# Substitutions in a minibinder against a DUF669 protein

The target is a DUF669 domain-containing protein from Bacteria candidate phyla.

Target sequence: MPIIVKVTEAEIQEPIPEGLYKATVIAVEESTGNFGDYLKFRFEIIDGEQKGVSRTLVASKKIKVSSTGKTSKLYGIIKALTKVEPVMDDDFDVESLKGKACQILVKNGPTKDGITYQNITDVMPL

Starting binder: QSPLETAEDLATDLFNRYYSAGNDDEDEAMDLHYEIFSQVDNHFILNDEESHEVDDTIFSAYLAAQ

A model of the two together, with the target as the first chain:
Amino acid sequence: MPIIVKVTEAEIQEPIPEGLYKATVIAVEESTGNFGDYLKFRFEIIDGEQKGVSRTLVASKKIKVSSTGKTSKLYGIIKALTKVEPVMDDDFDVESLKGKACQILVKNGPTKDGITYQNITDVMPL
Amino acid sequence: QSPLETAEDLATDLFNRYYSAGNDDEDEAMDLHYEIFSQVDNHFILNDEESHEVDDTIFSAYLAAQ
């Protein structure tokens, strides 16, 4: 079924109110970038007025404690979704995170040219 | 300007804004890279090709700061 329009996929998501949203992981996609492999988590809000809205969080595939003692973003995501501490040097199946429930904290981020951008700043257990 | 070009401009601006000149901590640069990538990808709906272009753009800002 041919479609003659040029498909552009760089679209802009509308902002939602800042706050905590109950969500599930609906996709975990792997890719490779310049700092190595990374994962894209897609969360879908499951209740309230923003039900059905999805938001993305990108994390390095590394599960580590940084040089300053901070845990990696992926460590925190796994901990929130599974409610257990990730085990260092152990294999972990990130596909198993699909369908897990959590809370996501959506906050306004920096402003550029009058536009305020939003982030998931935290992923927390239900 | 296209949504992708806007996303790339945002990514470069955020990297230059938050990356400390003379910082050689590769872990800190990586953390900033993915924080920016998340901010961009959360606001712009990007396909795989566009996502790789944003990743390249942030990394180019990192290399330029070396």

All structures and binding effects described here are computed predictions, not laboratory measurements.

## A29→Y

What happens when binder A29, in helix 2, becomes tyrosine? The result is a poorer predicted binder, so the starting design remains the incumbent. Alanine only grazes target F35, whereas tyrosine rests against it. Meanwhile binder L10 leaves target K112, so the bulk may carry a cost elsewhere.

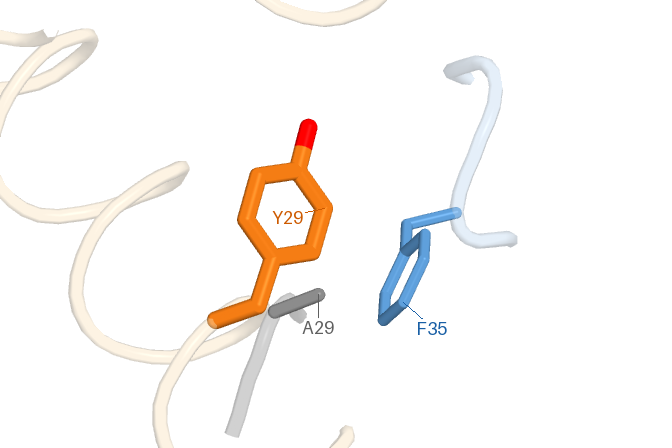
A29→Y beside target F35, with the old side chain gray, the new one orange and target residues blue. Dashes in these pictures mark polar contacts in a single prediction; the discussion ignores those that don't recur across predictions.

## N42→R

How does arginine fare at binder position 42 in helix 2? It comes out far behind in the prediction. Asparagine hydrogen-bonds with target Q13 and the backbones of target T56 and Q118. Of these bonds, arginine keeps only the one to Q118, and it brings positive charge near target R55. Lost bonds and repulsion probably both contribute.

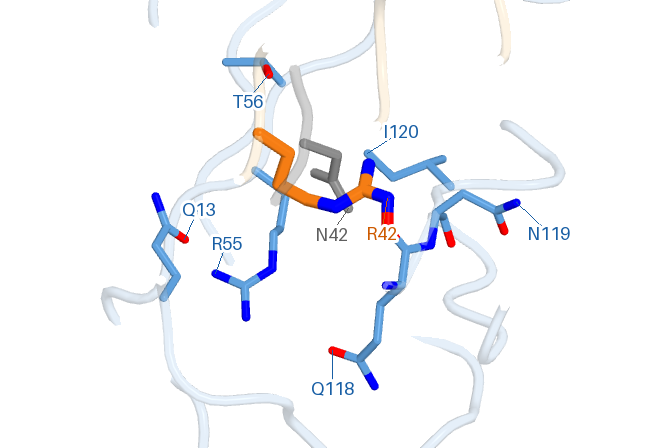
N42→R with target Q13, R55, T56 and Q118.

## F37→M/D56→N

What follows from methionine in helix 2 together with asparagine in helix 3? The pair is computed to be favorable and gives a new incumbent. Binder M37 keeps phenylalanine's packing on target Y38 and V58 but releases target K40, which gains a hydrogen bond to the backbone of binder L46. Binder N56 bonds to target N34 as aspartate did, without the charge. Neither substitution can be credited alone.

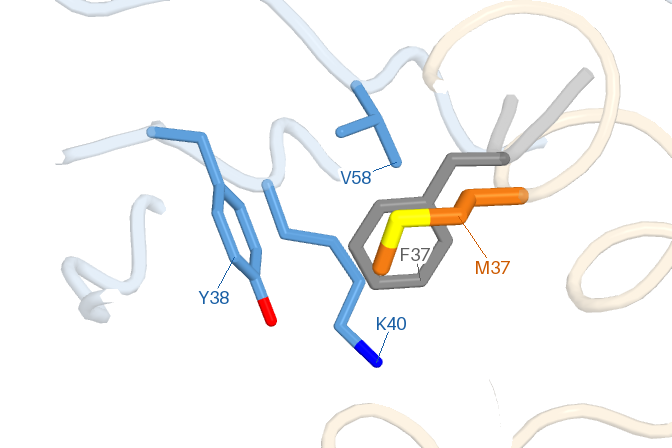
F37→M with target Y38, K40 and V58.

## R17→F/N56→Y

How do aromatic rings in helices 1 and 3 compare with the incumbent? This design is far inferior by the score. Binder R17 hydrogen-bonds to the backbone of target T111, and binder N56 to target N34, while neither ring finds a lasting partner. Losing these polar links is a plausible cause, though the trial cannot apportion it.

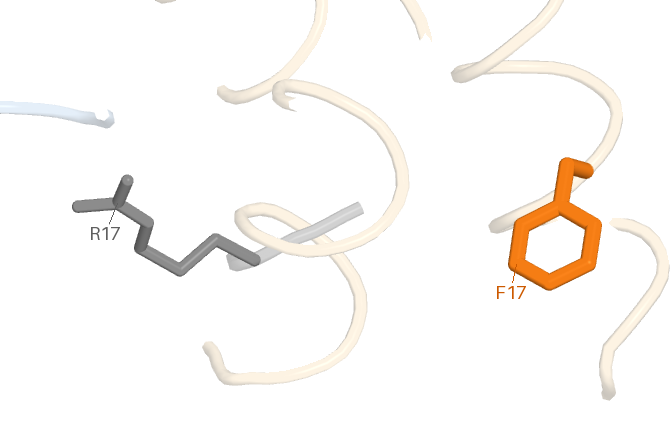
R17→F, with the old binder overlaid on the new pose and no target residue near enough to draw.

## H43→R

What does arginine do at binder position 43, late in helix 2? The prediction is essentially level, and the incumbent stays. Histidine lies against target I12 and Y117. Arginine exchanges these for packing on target P15 and a bond to the backbone of target T116, while backbone pairing with target Q13 survives. The gains and losses seem to cancel.

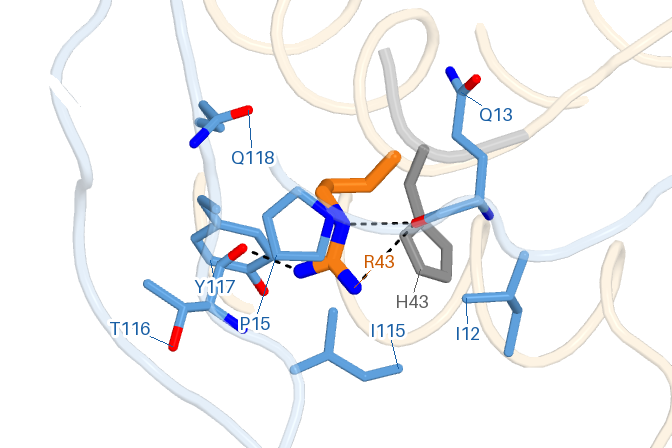
H43→R with target I12, Q13, P15, T116 and Y117.

## H33→N

What is the effect of asparagine at binder position 33 in helix 2? It yields a better predicted binder and is carried forward. Both side chains touch target F35. Binder A29 now settles against that ring too, and binder Q39 reaches target P110. The smaller residue may let the helix sit more snugly.

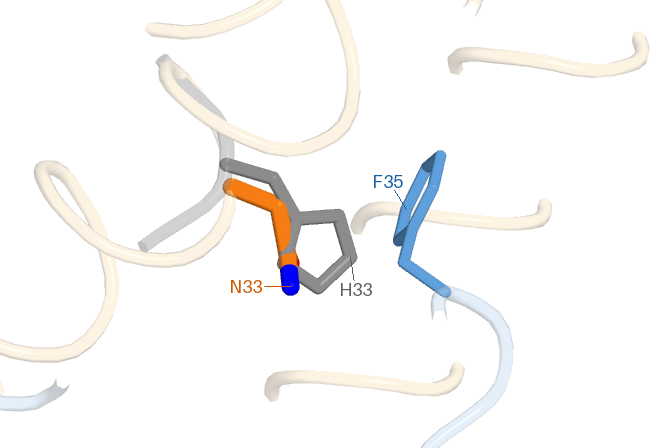
H33→N beside target F35.

## D41→W

Where does tryptophan at binder position 41 in helix 2 leave the design? It falls far behind in the prediction. Aspartate forms salt bridges with target K40 and R42 and a hydrogen bond with target T56. Tryptophan merely leans on K40, which suggests that this basic patch needs charge pairing more than hydrophobic bulk.

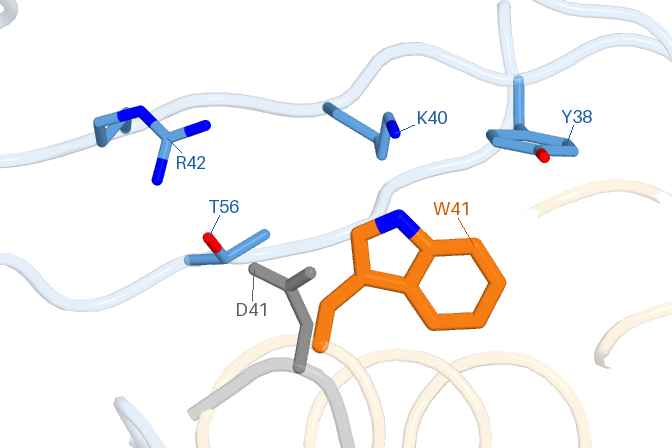
D41→W with target Y38, K40, R42 and T56.

## F44→D

What if binder F44, at the end of helix 2, becomes aspartate? This is computed to be strongly unfavorable. The backbone bond between F44 and target E11 disappears, and aspartate instead engages target R42, S54 and T56. Binder D41 loses its own salt bridge to target R42, so the new acid may be displacing an existing interaction.

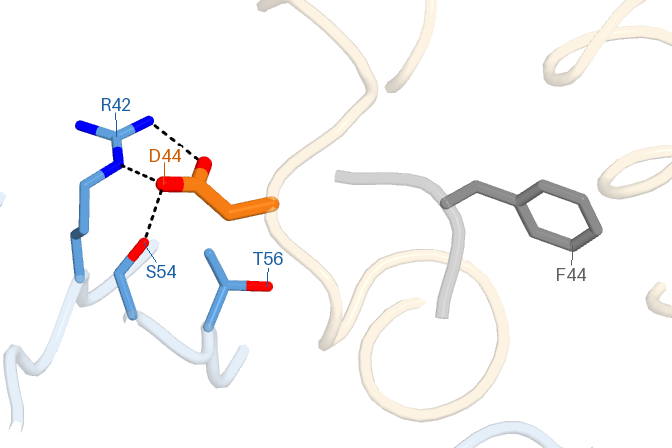
F44→D with target R42, S54 and T56, the old binder overlaid on the new pose.

## A29→G

How does the binder respond to glycine at position 29? It becomes a much poorer predicted binder. The incumbent's alanine rests on target F35, while glycine makes no stable contact. Glycine also tends to destabilize helices, which may add to the penalty.

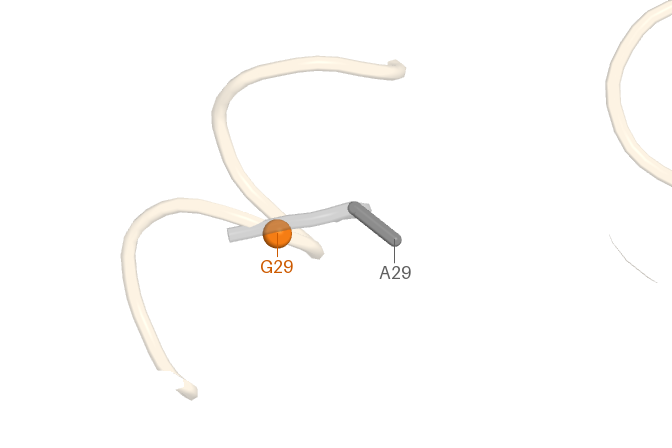
A29→G, with the old binder overlaid on the new pose and no target residue within drawing range.

## A29→G/M37→E

And if that glycine comes with glutamate at binder position 37? The pair is inferior by the score, and the incumbent stands. Glycine again loses target F35. Glutamate retains methionine's packing on target Y38 and V58, adding a hydrogen bond to Y38 and a salt bridge to target K40. The drop is milder than with glycine alone, so glutamate may partly compensate, but it is untested by itself.

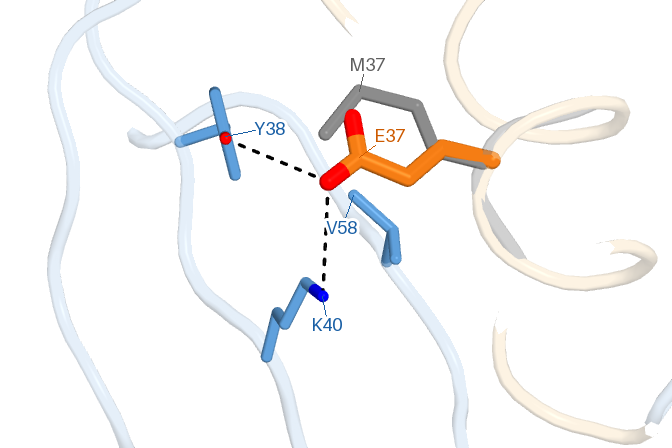
M37→E with target Y38, K40 and V58.

## S51→V

What comes of valine at binder position 51 in helix 3? The substitution is computed to be highly unfavorable. Serine hydrogen-bonds to target K40, whereas valine has no hydroxyl and only brushes target Y38. A small polar group appears to suit the lysine better than a branched hydrocarbon does.

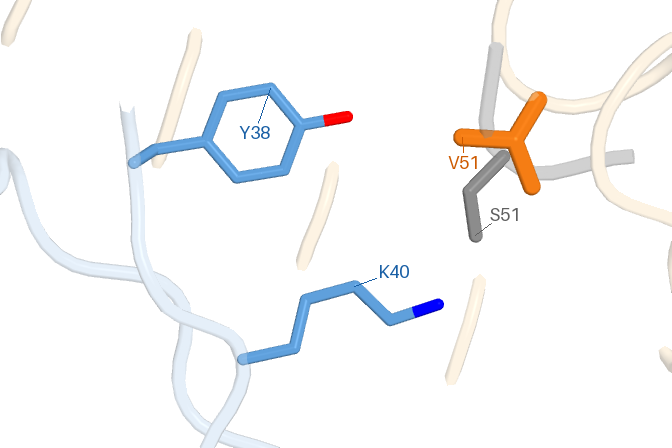
S51→V with target Y38 and K40.

## Y34→V

How does valine compare with tyrosine at binder position 34 in helix 2? Valine comes out behind in the prediction. Tyrosine covers target Y38, V58 and S60 and bonds to the backbone of target G36. Valine keeps V58 and S60 and adds target A59, but reaches neither Y38 nor G36. Binder D41 also loses links to target R42 and T56, hinting that the ring helps position the helix.

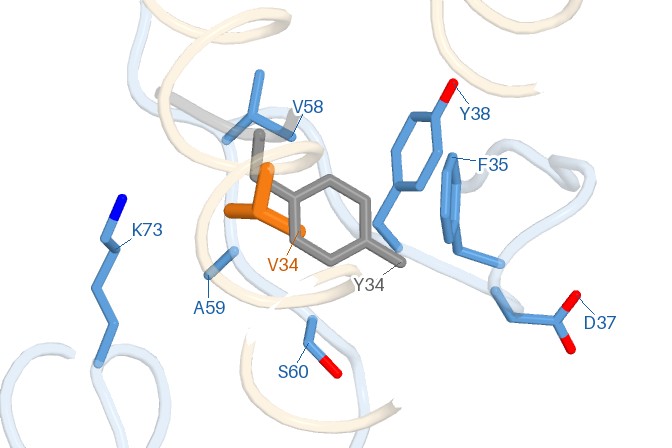
Y34→V with target Y38, V58, A59 and S60.

## A29→F/H43→L

What do phenylalanine and leucine do together in helix 2? They make a far poorer predicted binder. Binder F29 touches target F35, as alanine does. Binder L43 preserves histidine's packing on target I12 and Y117 and its backbone pairing with target Q13, adding target I115 but dropping the side-chain bond to Q13. Helix 1 loses contacts with target P110 and K112. Either substitution could be responsible, although the earlier tyrosine trial casts suspicion on a ring at position 29.

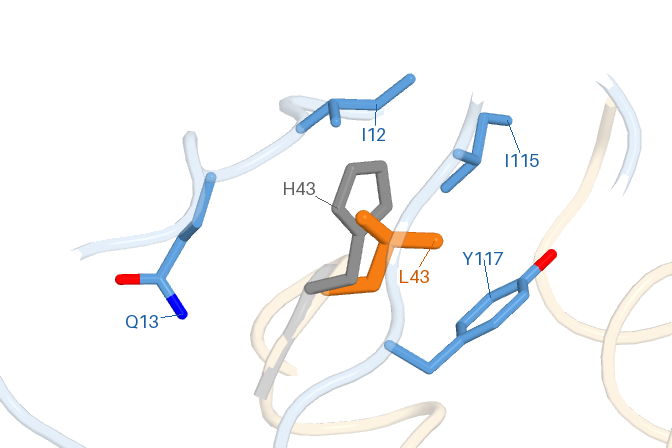
H43→L with target I12, Q13, I115 and Y117.

## Q39→M

What happens with methionine at binder position 39 in helix 2? It is superior by the score, and this design becomes the incumbent. Glutamine lies against target P110 and N119, and methionine keeps both while also reaching target Y117. A flexible nonpolar chain probably fits the proline and tyrosine rings better than an amide. Binder T6 gains contact with Y117 as well.

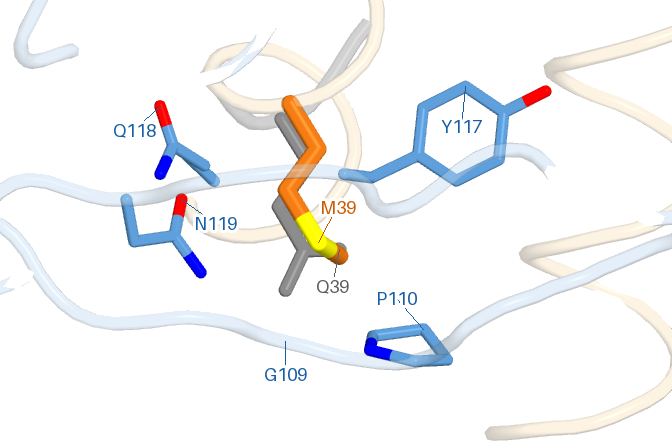
Q39→M with target P110, Y117 and N119.

## E35→D

What is the effect of shortening binder E35, in helix 2, to aspartate? Predicted binding is about the same, so glutamate stays. Glutamate hardly meets target N119, while aspartate bonds to it through the backbone and forms a salt bridge with target K73. The contacts do not explain why these additions bring no gain.

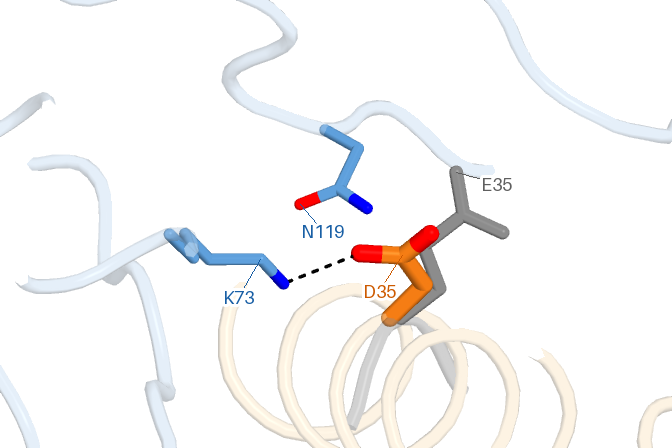
E35→D with target K73 and N119.

## L10→V

How does valine perform at binder position 10 in helix 1? It is roughly tied by the score and is not adopted. Leucine packs against target P110 and Y117, and the shorter valine against Y117 alone. The proline contact seems dispensable, perhaps because binder M39 also covers that residue.

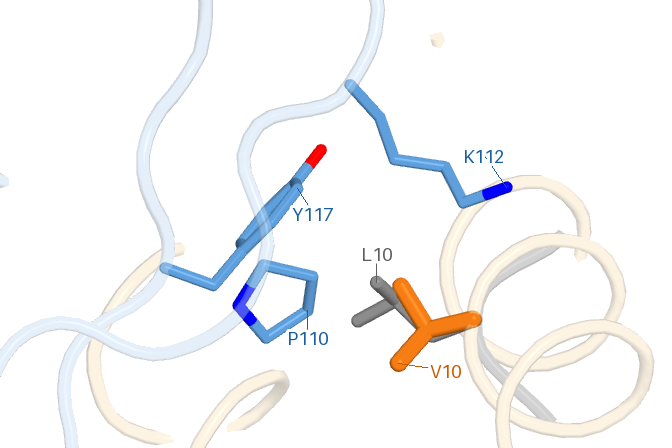
L10→V with target P110, K112 and Y117.

## E26→K

What does reversing the charge at binder position 26 in helix 2 do? The substitution is computed to be about neutral, leaving the incumbent in place. Glutamate skims target F35, and lysine lies more fully against it. Neither forms a salt bridge with the target, which may be why charge matters little here.

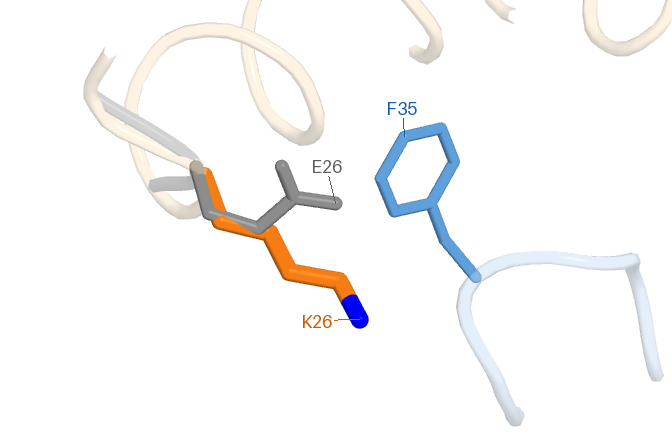
E26→K beside target F35.

## The resulting design

The best design carries H33→N/F37→M/Q39→M/D56→N. It comes out far ahead of the start in the prediction, and its interface is modelled with confidence.

Final binder: QSPLETAEDLATDLFNRYYSAGNDDEDEAMDLNYEIMSMVDNHFILNDEESHEVDNTIFSAYLAAQ

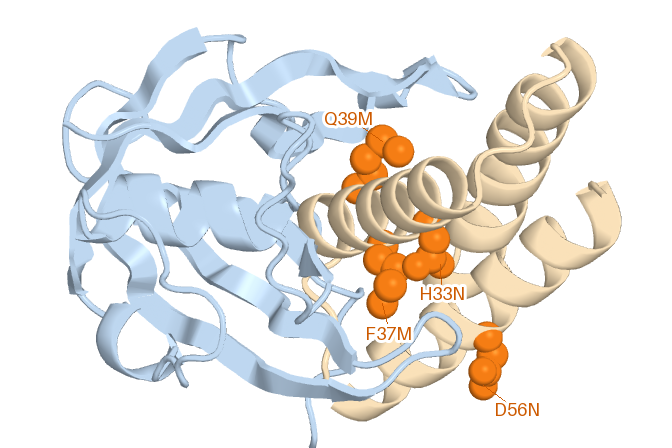
The final complex, with the target pale blue, the binder pale orange and side chains that differ from the start as orange spheres.

## What this target wants

The predictions favor a binder whose helix 2 lies along the target's strands, held by specific polar contacts. Binder position 41 wants an acid facing target K40 and R42, position 42 an asparagine bonding to the target backbone, and position 51 a small hydrogen-bonding group for target K40.

For packing, they favor tyrosine at binder position 34 over target Y38 and V58, and methionine at position 39 against target P110 and Y117. Near target F35, modest side chains do best: alanine at binder position 29 and asparagine at 33. Binder M37 and N56 are supported only as a pair. The substitutions tried singly at binder positions 10, 26, 35 and 43 make little predicted difference.

The predictions argue against positive charge beside target R55, an acid replacing binder F44, glycine or aromatic rings at binder position 29, and hydrophobic replacements for binder D41, S51 or the R17 and N56 pair. An added contact is no guarantee of better modelled binding, especially when it displaces an existing one.